# Fitting a nanobody to the strands of a hydrolase

A glutamine stands out from a β-strand of 1,4-dihydroxy-2-naphthoyl-CoA hydrolase from Planctomycetota, with hydrophobic and acidic side chains nearby. The starting nanobody sat over this patch, and a script tried mutations, each time on the best design so far, the current lead. All structures and changes in binding here were computed, and none was measured.

The target, possibly one domain of the enzyme: MSEPTGNAPFKTQRLVEFHDTDMAGIMHFASFFHYMESAEHEMIRSLGFSVHTEHEGQKLSFPRVSVSCDFHSPARSEDILDIAIRVTKIGTSSVSYDFRFTCEGREVATGAITAVCCSVTPGEPIAAVPLPSDIVEKLKTYAA

The starting nanobody: EVQLVESGGGLVQAGGSLRLSCVASGIILEGRMLAWYRQPPGNERDWVATIYKKKLRYADSVKGRFTVSRDNAKNTLYLQMNSLEPEDTATYYCWDYKKQIWGQGTLVTVSS

Structure prediction before any mutation:
């Protein structure tokens, strides 16, 4: 059998902060979306660009058009979450990621984000534009 | 300016030991969540070990062989690597969670 064609995911860790938990010390569901965004930013910086990037004189942004998260077990204040990100789809103007949260091997949550590459011109509505080819090549590093 | 500088890498035979150091400037390491990662040649960066307060976490592949520690007086993070195997060959990086910064890395080569 040939080798698998998918790449290894981007991996990072994040501390569950007290501020992100309820009175019982259990992470609020909404906090997972912040953690997904922060982990995505780490991945993007590791690839040499940011969510507020300029490409050939054009400012680009990556607004989210879809976010979801399924919760499998609780995360508690002071837990260290392992977060893995894969690029699941690269469209003409869009990119989709999945996220896997584990704590010492226990599955905590799985999430997904879809973002759209947009041009930013002051005073005008944002408009979807094709992903620059160099950004596409960088995102393939973590393609599932 | 905040910097993390790794040292202590080198060539070692299988079964040998090395201790890596990560010296920090511009931040105080005490109480921080800190980690070691490694990047094998031609591969992506893999997590190795994390220290946060009294909590120590290790990747399964290094558990029992590697020990992460911190010397607060020297503002230094350590990775003691024992029973080294060729699969441990990689560039090793230290990482500070709060500032999201990496050191420049130190190369460890384990020959068979």

Numbering runs sequentially along each chain, without an antibody scheme. At the start, the nanobody's Met33, Trp47 and Thr50 surrounded that glutamine, the target's Gln13. Its Tyr52, Lys53 and Lys55 met the target's Glu78, while its Tyr97 lay against the target's Arg14 and Leu15. Mutations below always belong to the nanobody.

1. Leu29 to Val with Arg57 to Leu gave a predicted gain. In CDR2, Arg57 had formed a salt bridge to the target's Asp82, hydrogen-bonded to the Ile80 backbone and rested on Ile80 and Glu104. Leucine kept only the Ile80 packing, a natural match for a hydrophobic side chain. Position 29, in CDR1, stayed off the interface, while Tyr97 shifted to the target's Gln13. The credit could not be divided, and both mutations entered the lead.

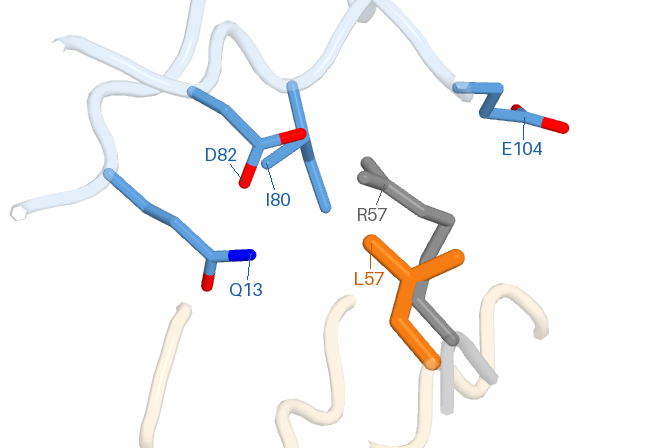
Arg57 to Leu near the target's Ile80, Asp82 and Glu104, with the old side chain gray, the new one orange and target residues blue. Dashes in these pictures mark polar contacts in a single prediction; the text goes by what most predictions agree on, which may be fewer bonds.

2. Lys55 to Met and Tyr97 to Leu ranked far worse. Lys55 in CDR2 had bonded to the target's Glu78 backbone and paired with Asp79, and Tyr97 in CDR3 had bonded to Gln13. Neither replacement could supply those polar interactions, and the model found no reliable placement for the nanobody.

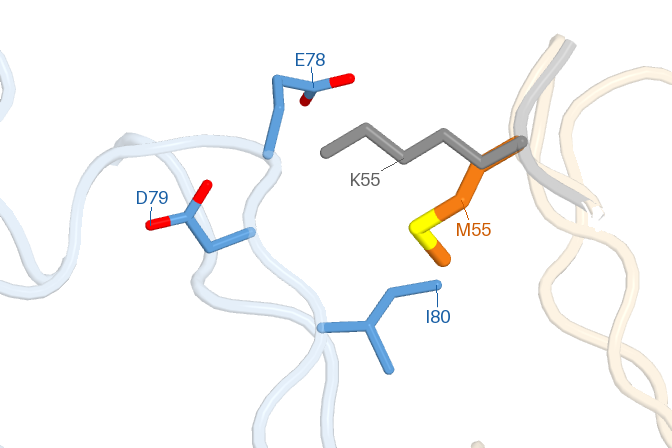
Lys55 to Met, laid onto the earlier pose beside the target's Glu78, Asp79 and Ile80.

3. With Lys55 to Glu and Leu57 to Met, the nanobody was much less likely to bind, by the model. Its position on the target became uncertain. Methionine could plausibly cover the target's Ile80 as leucine had, so the likelier culprit was the negative charge placed beside the target's Glu78 and Asp79.

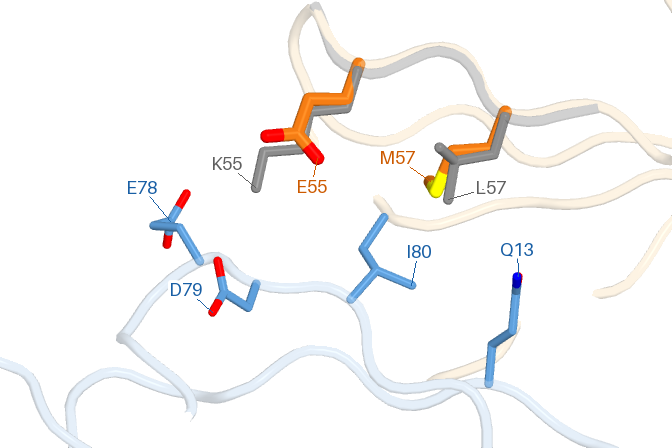
Lys55 to Glu and Leu57 to Met, overlaid on the earlier pose near the target's Glu78, Asp79 and Ile80.

4. Tyr97 to Phe, made alone, was predicted to be helpful. Removing the hydroxyl ended the hydrogen bond to the target's Gln13, but the ring still lay against it, and Leu57 now also reached the target's Glu104. Perhaps that bond had not repaid the cost of taking the hydroxyl out of water. Phe97 joined the lead.

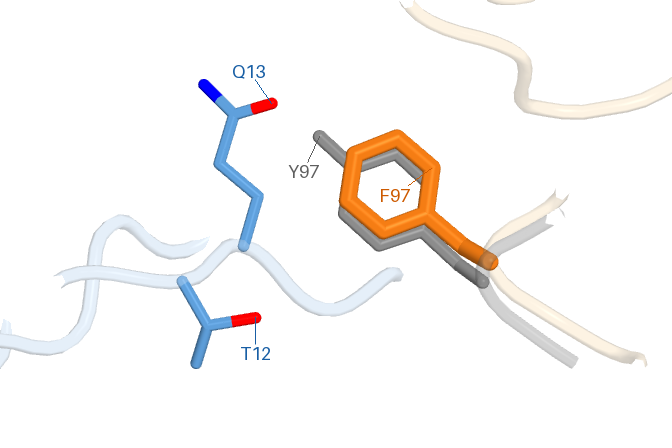
Tyr97 to Phe beside the target's Thr12 and Gln13.

5. Ile28 to Asp with Leu57 to Arg ranked about the same. Position 28 in CDR1 had no lasting contact in either form. Arginine kept the target's Ile80 and traded Glu104 packing for a salt bridge to Asp82, possibly an even exchange. The lead was unchanged.

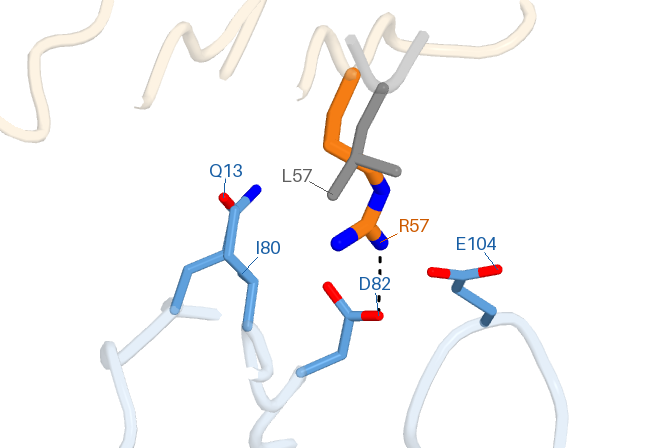
Leu57 to Arg among the target's Ile80, Asp82 and Glu104.

6. Thr50 to Ala and Tyr52 to Trp, both in CDR2, brought a large predicted loss. Thr50 had hydrogen-bonded to the target's Gln13, while Tyr52 had lain on Leu15, Glu78 and Ile80 and bonded to Glu78. Both hydroxyls were gone, the new ring was bulkier, and no convincing complex emerged.

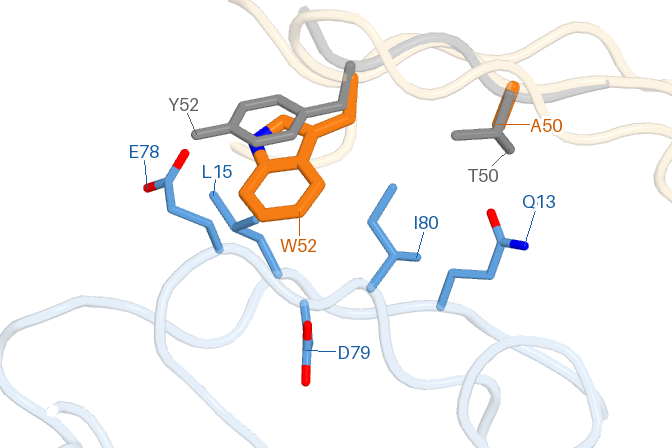
Thr50 to Ala and Tyr52 to Trp on the earlier pose, with the target's Gln13, Leu15, Glu78 and Ile80.

7. Tyr52 to Leu plus Phe97 to Gln was expected to make a much weaker binder. The model could not settle on a pose. Leucine offered a hydrophobic surface but no hydrogen bond for the target's Glu78, and glutamine removed the ring resting on the target's Gln13. Either could have mattered.

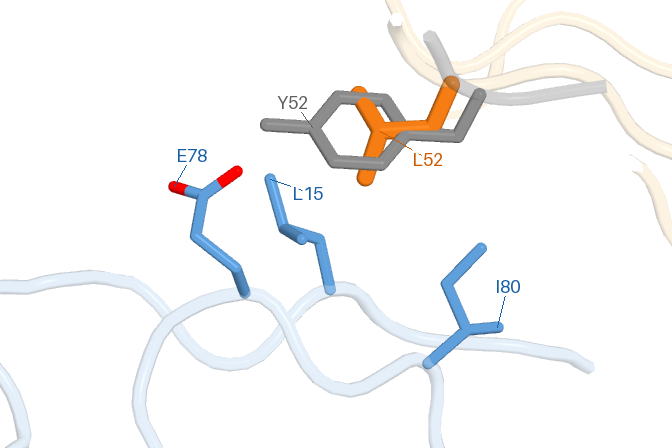
Tyr52 to Leu near the target's Leu15, Glu78 and Ile80.

8. Met33 to Tyr with Gln100 to Gly ranked far below the current lead. Met33 in CDR1 had nestled against the target's Gln13, Leu15 and Ile80, where a rigid ring may not fit. Glycine also deleted the CDR3 side chain that bonded to Glu42 and Arg45 on a target helix. No dependable pose remained.

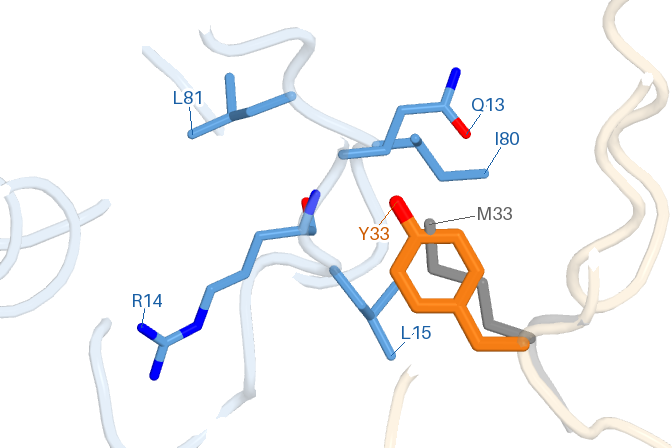
Met33 to Tyr, placed on the earlier pose by the target's Gln13, Leu15 and Ile80.

9. Thr50 to Glu, Tyr52 to Trp and Phe97 to Gln were together predicted to be very harmful. The docking was again uncertain. Both Thr50 and Phe97 had touched the target's Gln13, and Tyr52 had bonded to its Glu78, so the variant probably disturbed both polar anchors at once.

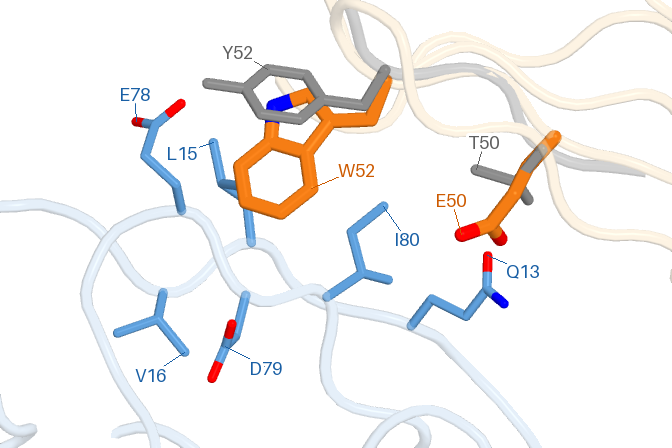
Thr50 to Glu and Tyr52 to Trp, superimposed on the earlier pose near the target's Gln13, Leu15 and Glu78.

10. Met33 to Arg and Phe97 to Trp made binding far less likely, by the model. Arginine brought a charge to a position that had faced the target's hydrophobic Leu15 and Ile80, and tryptophan added bulk by Gln13. With no trustworthy pose, these remained only possible causes.

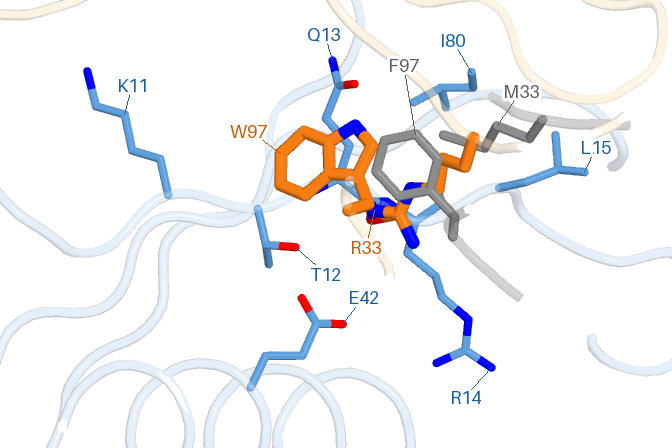
Met33 to Arg and Phe97 to Trp around the target's Gln13, Leu15 and Ile80.

11. A steep predicted loss followed Tyr52 to His, Lys55 to Ile and Phe97 to His. The nanobody no longer had a well-defined position. Histidine's shorter reach may have missed the target's Glu78, isoleucine could not replace lysine's bonds to Glu78 and Asp79, and the ring by Gln13 became smaller and more polar.

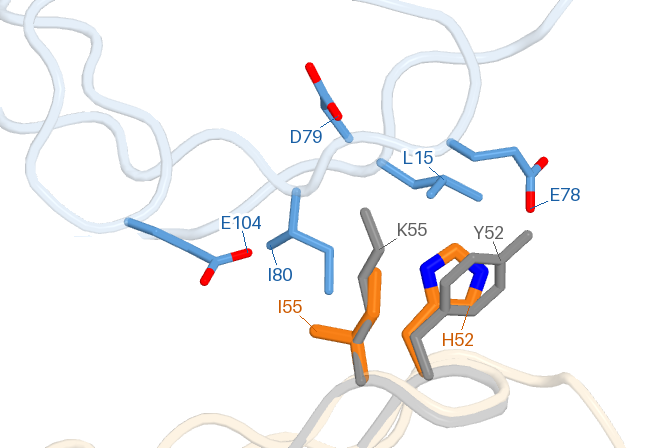
Tyr52 to His and Lys55 to Ile, set on the earlier pose by the target's Leu15, Glu78, Asp79 and Ile80.

12. Leu34 to Thr with Phe97 to Tyr ranked worse. Tyrosine regained its hydrogen bond to the target's Gln13, and position 34 in CDR1 stayed clear of the target. The result agreed with step 4, although Thr34 may also have affected the nanobody's own packing.

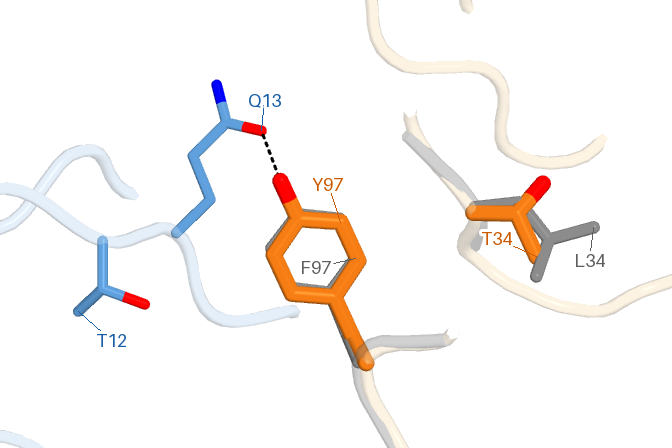
Leu34 to Thr and Phe97 to Tyr, with the target's Thr12 and Gln13.

13. Thr50 to Lys, Leu57 to Asn and Phe97 to Tyr produced what was expected to be a far weaker binder. No credible pose was found. Tyrosine had docked before, which pointed to the other changes: a long, charged side chain where threonine had met the target's Gln13, and a short, polar one where leucine had covered Ile80 and Glu104.

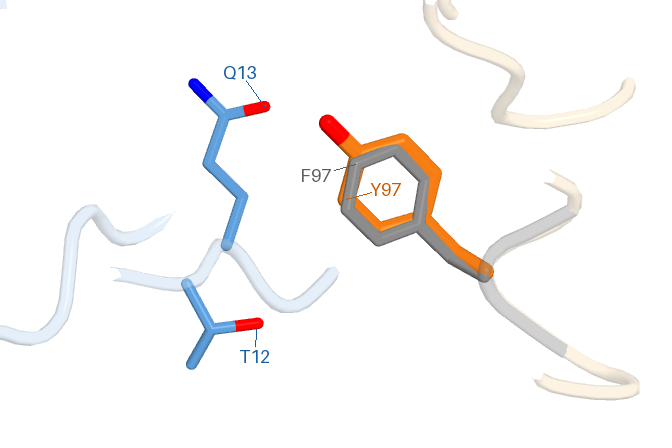
Phe97 to Tyr, laid over the earlier pose near the target's Thr12 and Gln13.

14. Met33 to Leu with Leu57 to Arg ranked better. Leu33 kept methionine's contacts with the target's Gln13, Leu15 and Ile80 and added Arg14. Arg57 gave up its packing for a salt bridge to the target's Asp82, and Gln100 lost its hydrogen bond to Glu42. Since Arg57 had brought no clear benefit in step 5, the branched leucine was the likelier contributor, though it was not tested alone. Both were carried forward.

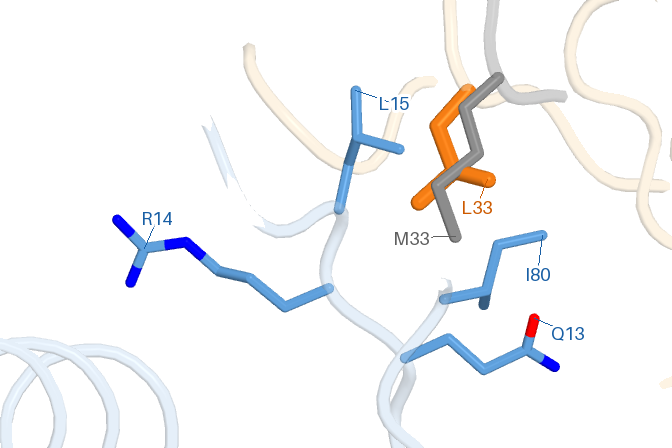
Met33 to Leu against the target's Gln13, Arg14, Leu15 and Ile80.

15. Leu33 to Gln and Phe97 to Tyr were predicted to do great harm. The model lost confidence in the pose. Tyrosine returned a hydroxyl that step 4 had disfavored, while glutamine put an amide against the target's Leu15 and Ile80, which probably suit a nonpolar partner.

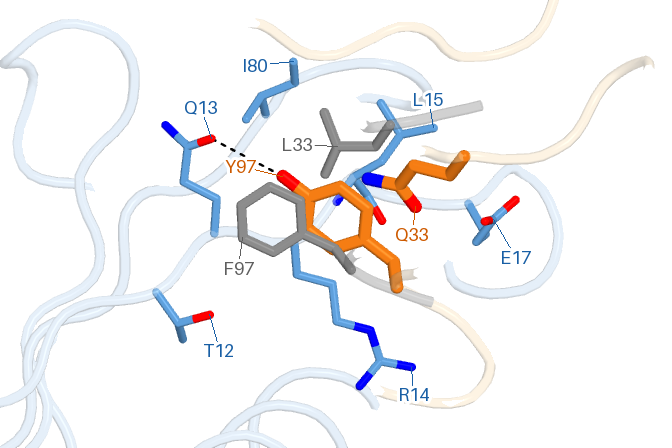
Leu33 to Gln and Phe97 to Tyr near the target's Gln13, Leu15 and Ile80.

16. Lys55 to Met with Arg57 to His ranked much worse. Lys55 had bonded to the target's Glu78 backbone and leaned on Ile80, and Arg57 had paired with Asp82. Removing both positive charges from this acidic stretch may explain why the nanobody could not be placed reliably.

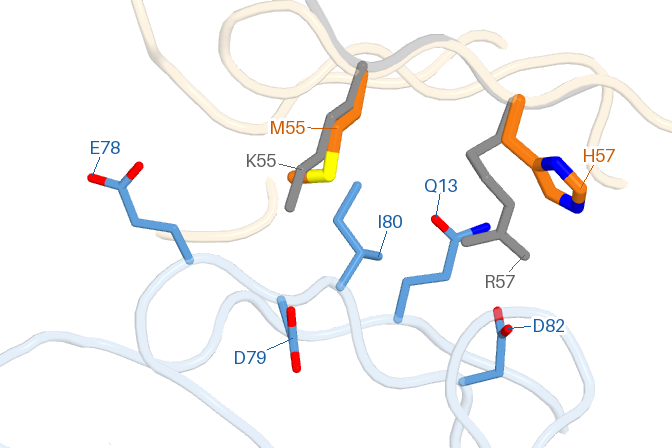
Lys55 to Met and Arg57 to His, mapped onto the earlier pose by the target's Glu78, Ile80 and Asp82.

17. With Ile28 to Asp, Phe97 to Glu and Lys99 to Arg, the design was more likely to bind, by the model. Where Phe97 had rested on the target's Gln13, Glu97 lay along Arg14 and hydrogen-bonded to the Leu15 backbone. Leu33 lost touch with Arg14. That arginine's positive charge may have offset Glu97's closeness to the target's negative Glu17. Positions 28 and 99 made no persistent contact, but indirect effects could not be excluded. All three mutations passed into the lead.

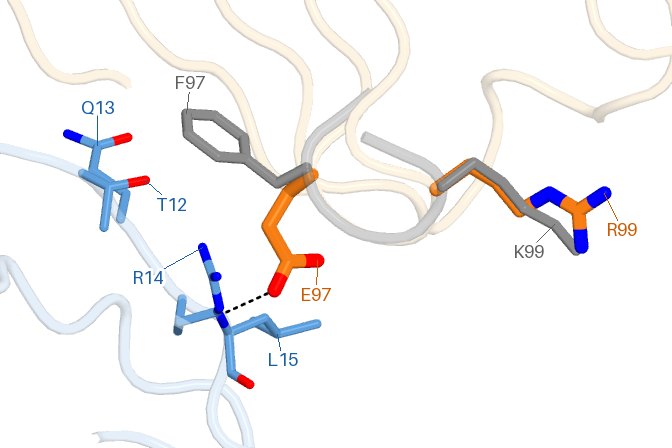
Phe97 to Glu and Lys99 to Arg, with the target's Gln13, Arg14 and Leu15.

18. Leu33 to Met and Glu97 to Tyr led to a large predicted loss. Tyr97 kept the target's Arg14 and the Leu15 backbone bond, while Met33 exchanged Leu15 for Gln13. Lys55 left the target's Ile80, Gln100 left Glu42 and Arg45, and the nanobody's Glu44 met the target's Thr141 and Tyr142. This suggested a shifted fit, though the contacts did not fully explain the size of the drop.

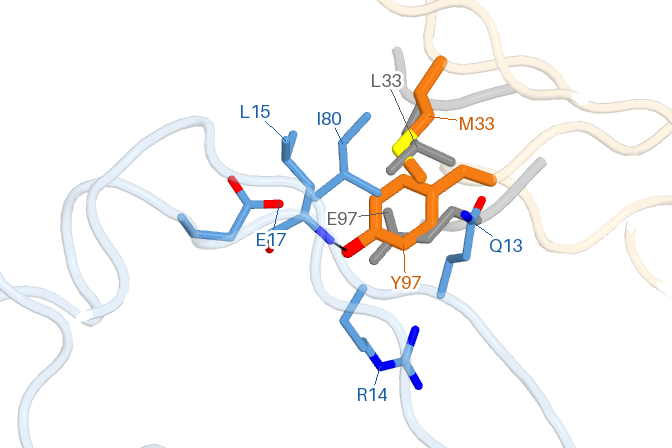
Leu33 to Met and Glu97 to Tyr near the target's Arg14, Leu15, Glu17 and Ile80.

The best design came from step 17. It ranked far better than the start and had a confidently predicted interface. It carried Asp28, Val29, Leu33, Glu97 and Arg99, with position 57 back at arginine.

The final nanobody: EVQLVESGGGLVQAGGSLRLSCVASGIDVEGRLLAWYRQPPGNERDWVATIYKKKLRYADSVKGRFTVSRDNAKNTLYLQMNSLEPEDTATYYCWDEKRQIWGQGTLVTVSS

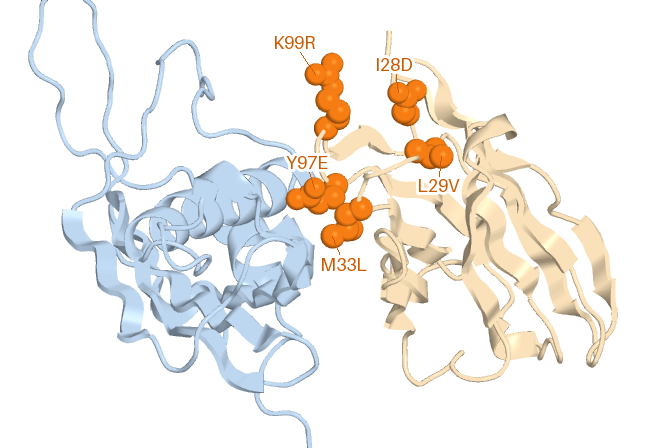
The final complex, with the target pale blue, the nanobody pale orange and side chains that differ from the start as orange spheres.

For this target, the predictions favored a flexible or branched hydrophobic side chain at nanobody position 33, over the target's Leu15 and Ile80, with leucine in the best design. They favored keeping Trp47 and the small, hydrogen-bonding Thr50 at the target's Gln13, and Tyr52, Lys53 and Lys55 around its Glu78. Position 57 accepted leucine for packing or arginine for a salt bridge, in the final model to the target's Glu104. At position 97, phenylalanine ranked above tyrosine, and the best design placed glutamate beside the target's Arg14. Gln100 reached the helix at the target's Glu42 and Arg45.

The changes to avoid, by these predictions, were an aromatic, polar or charged residue at position 33, and replacement of Thr50, Tyr52 or Lys55. Every such variant fared far worse, though each carried other mutations too, so no single substitution could be assigned the blame.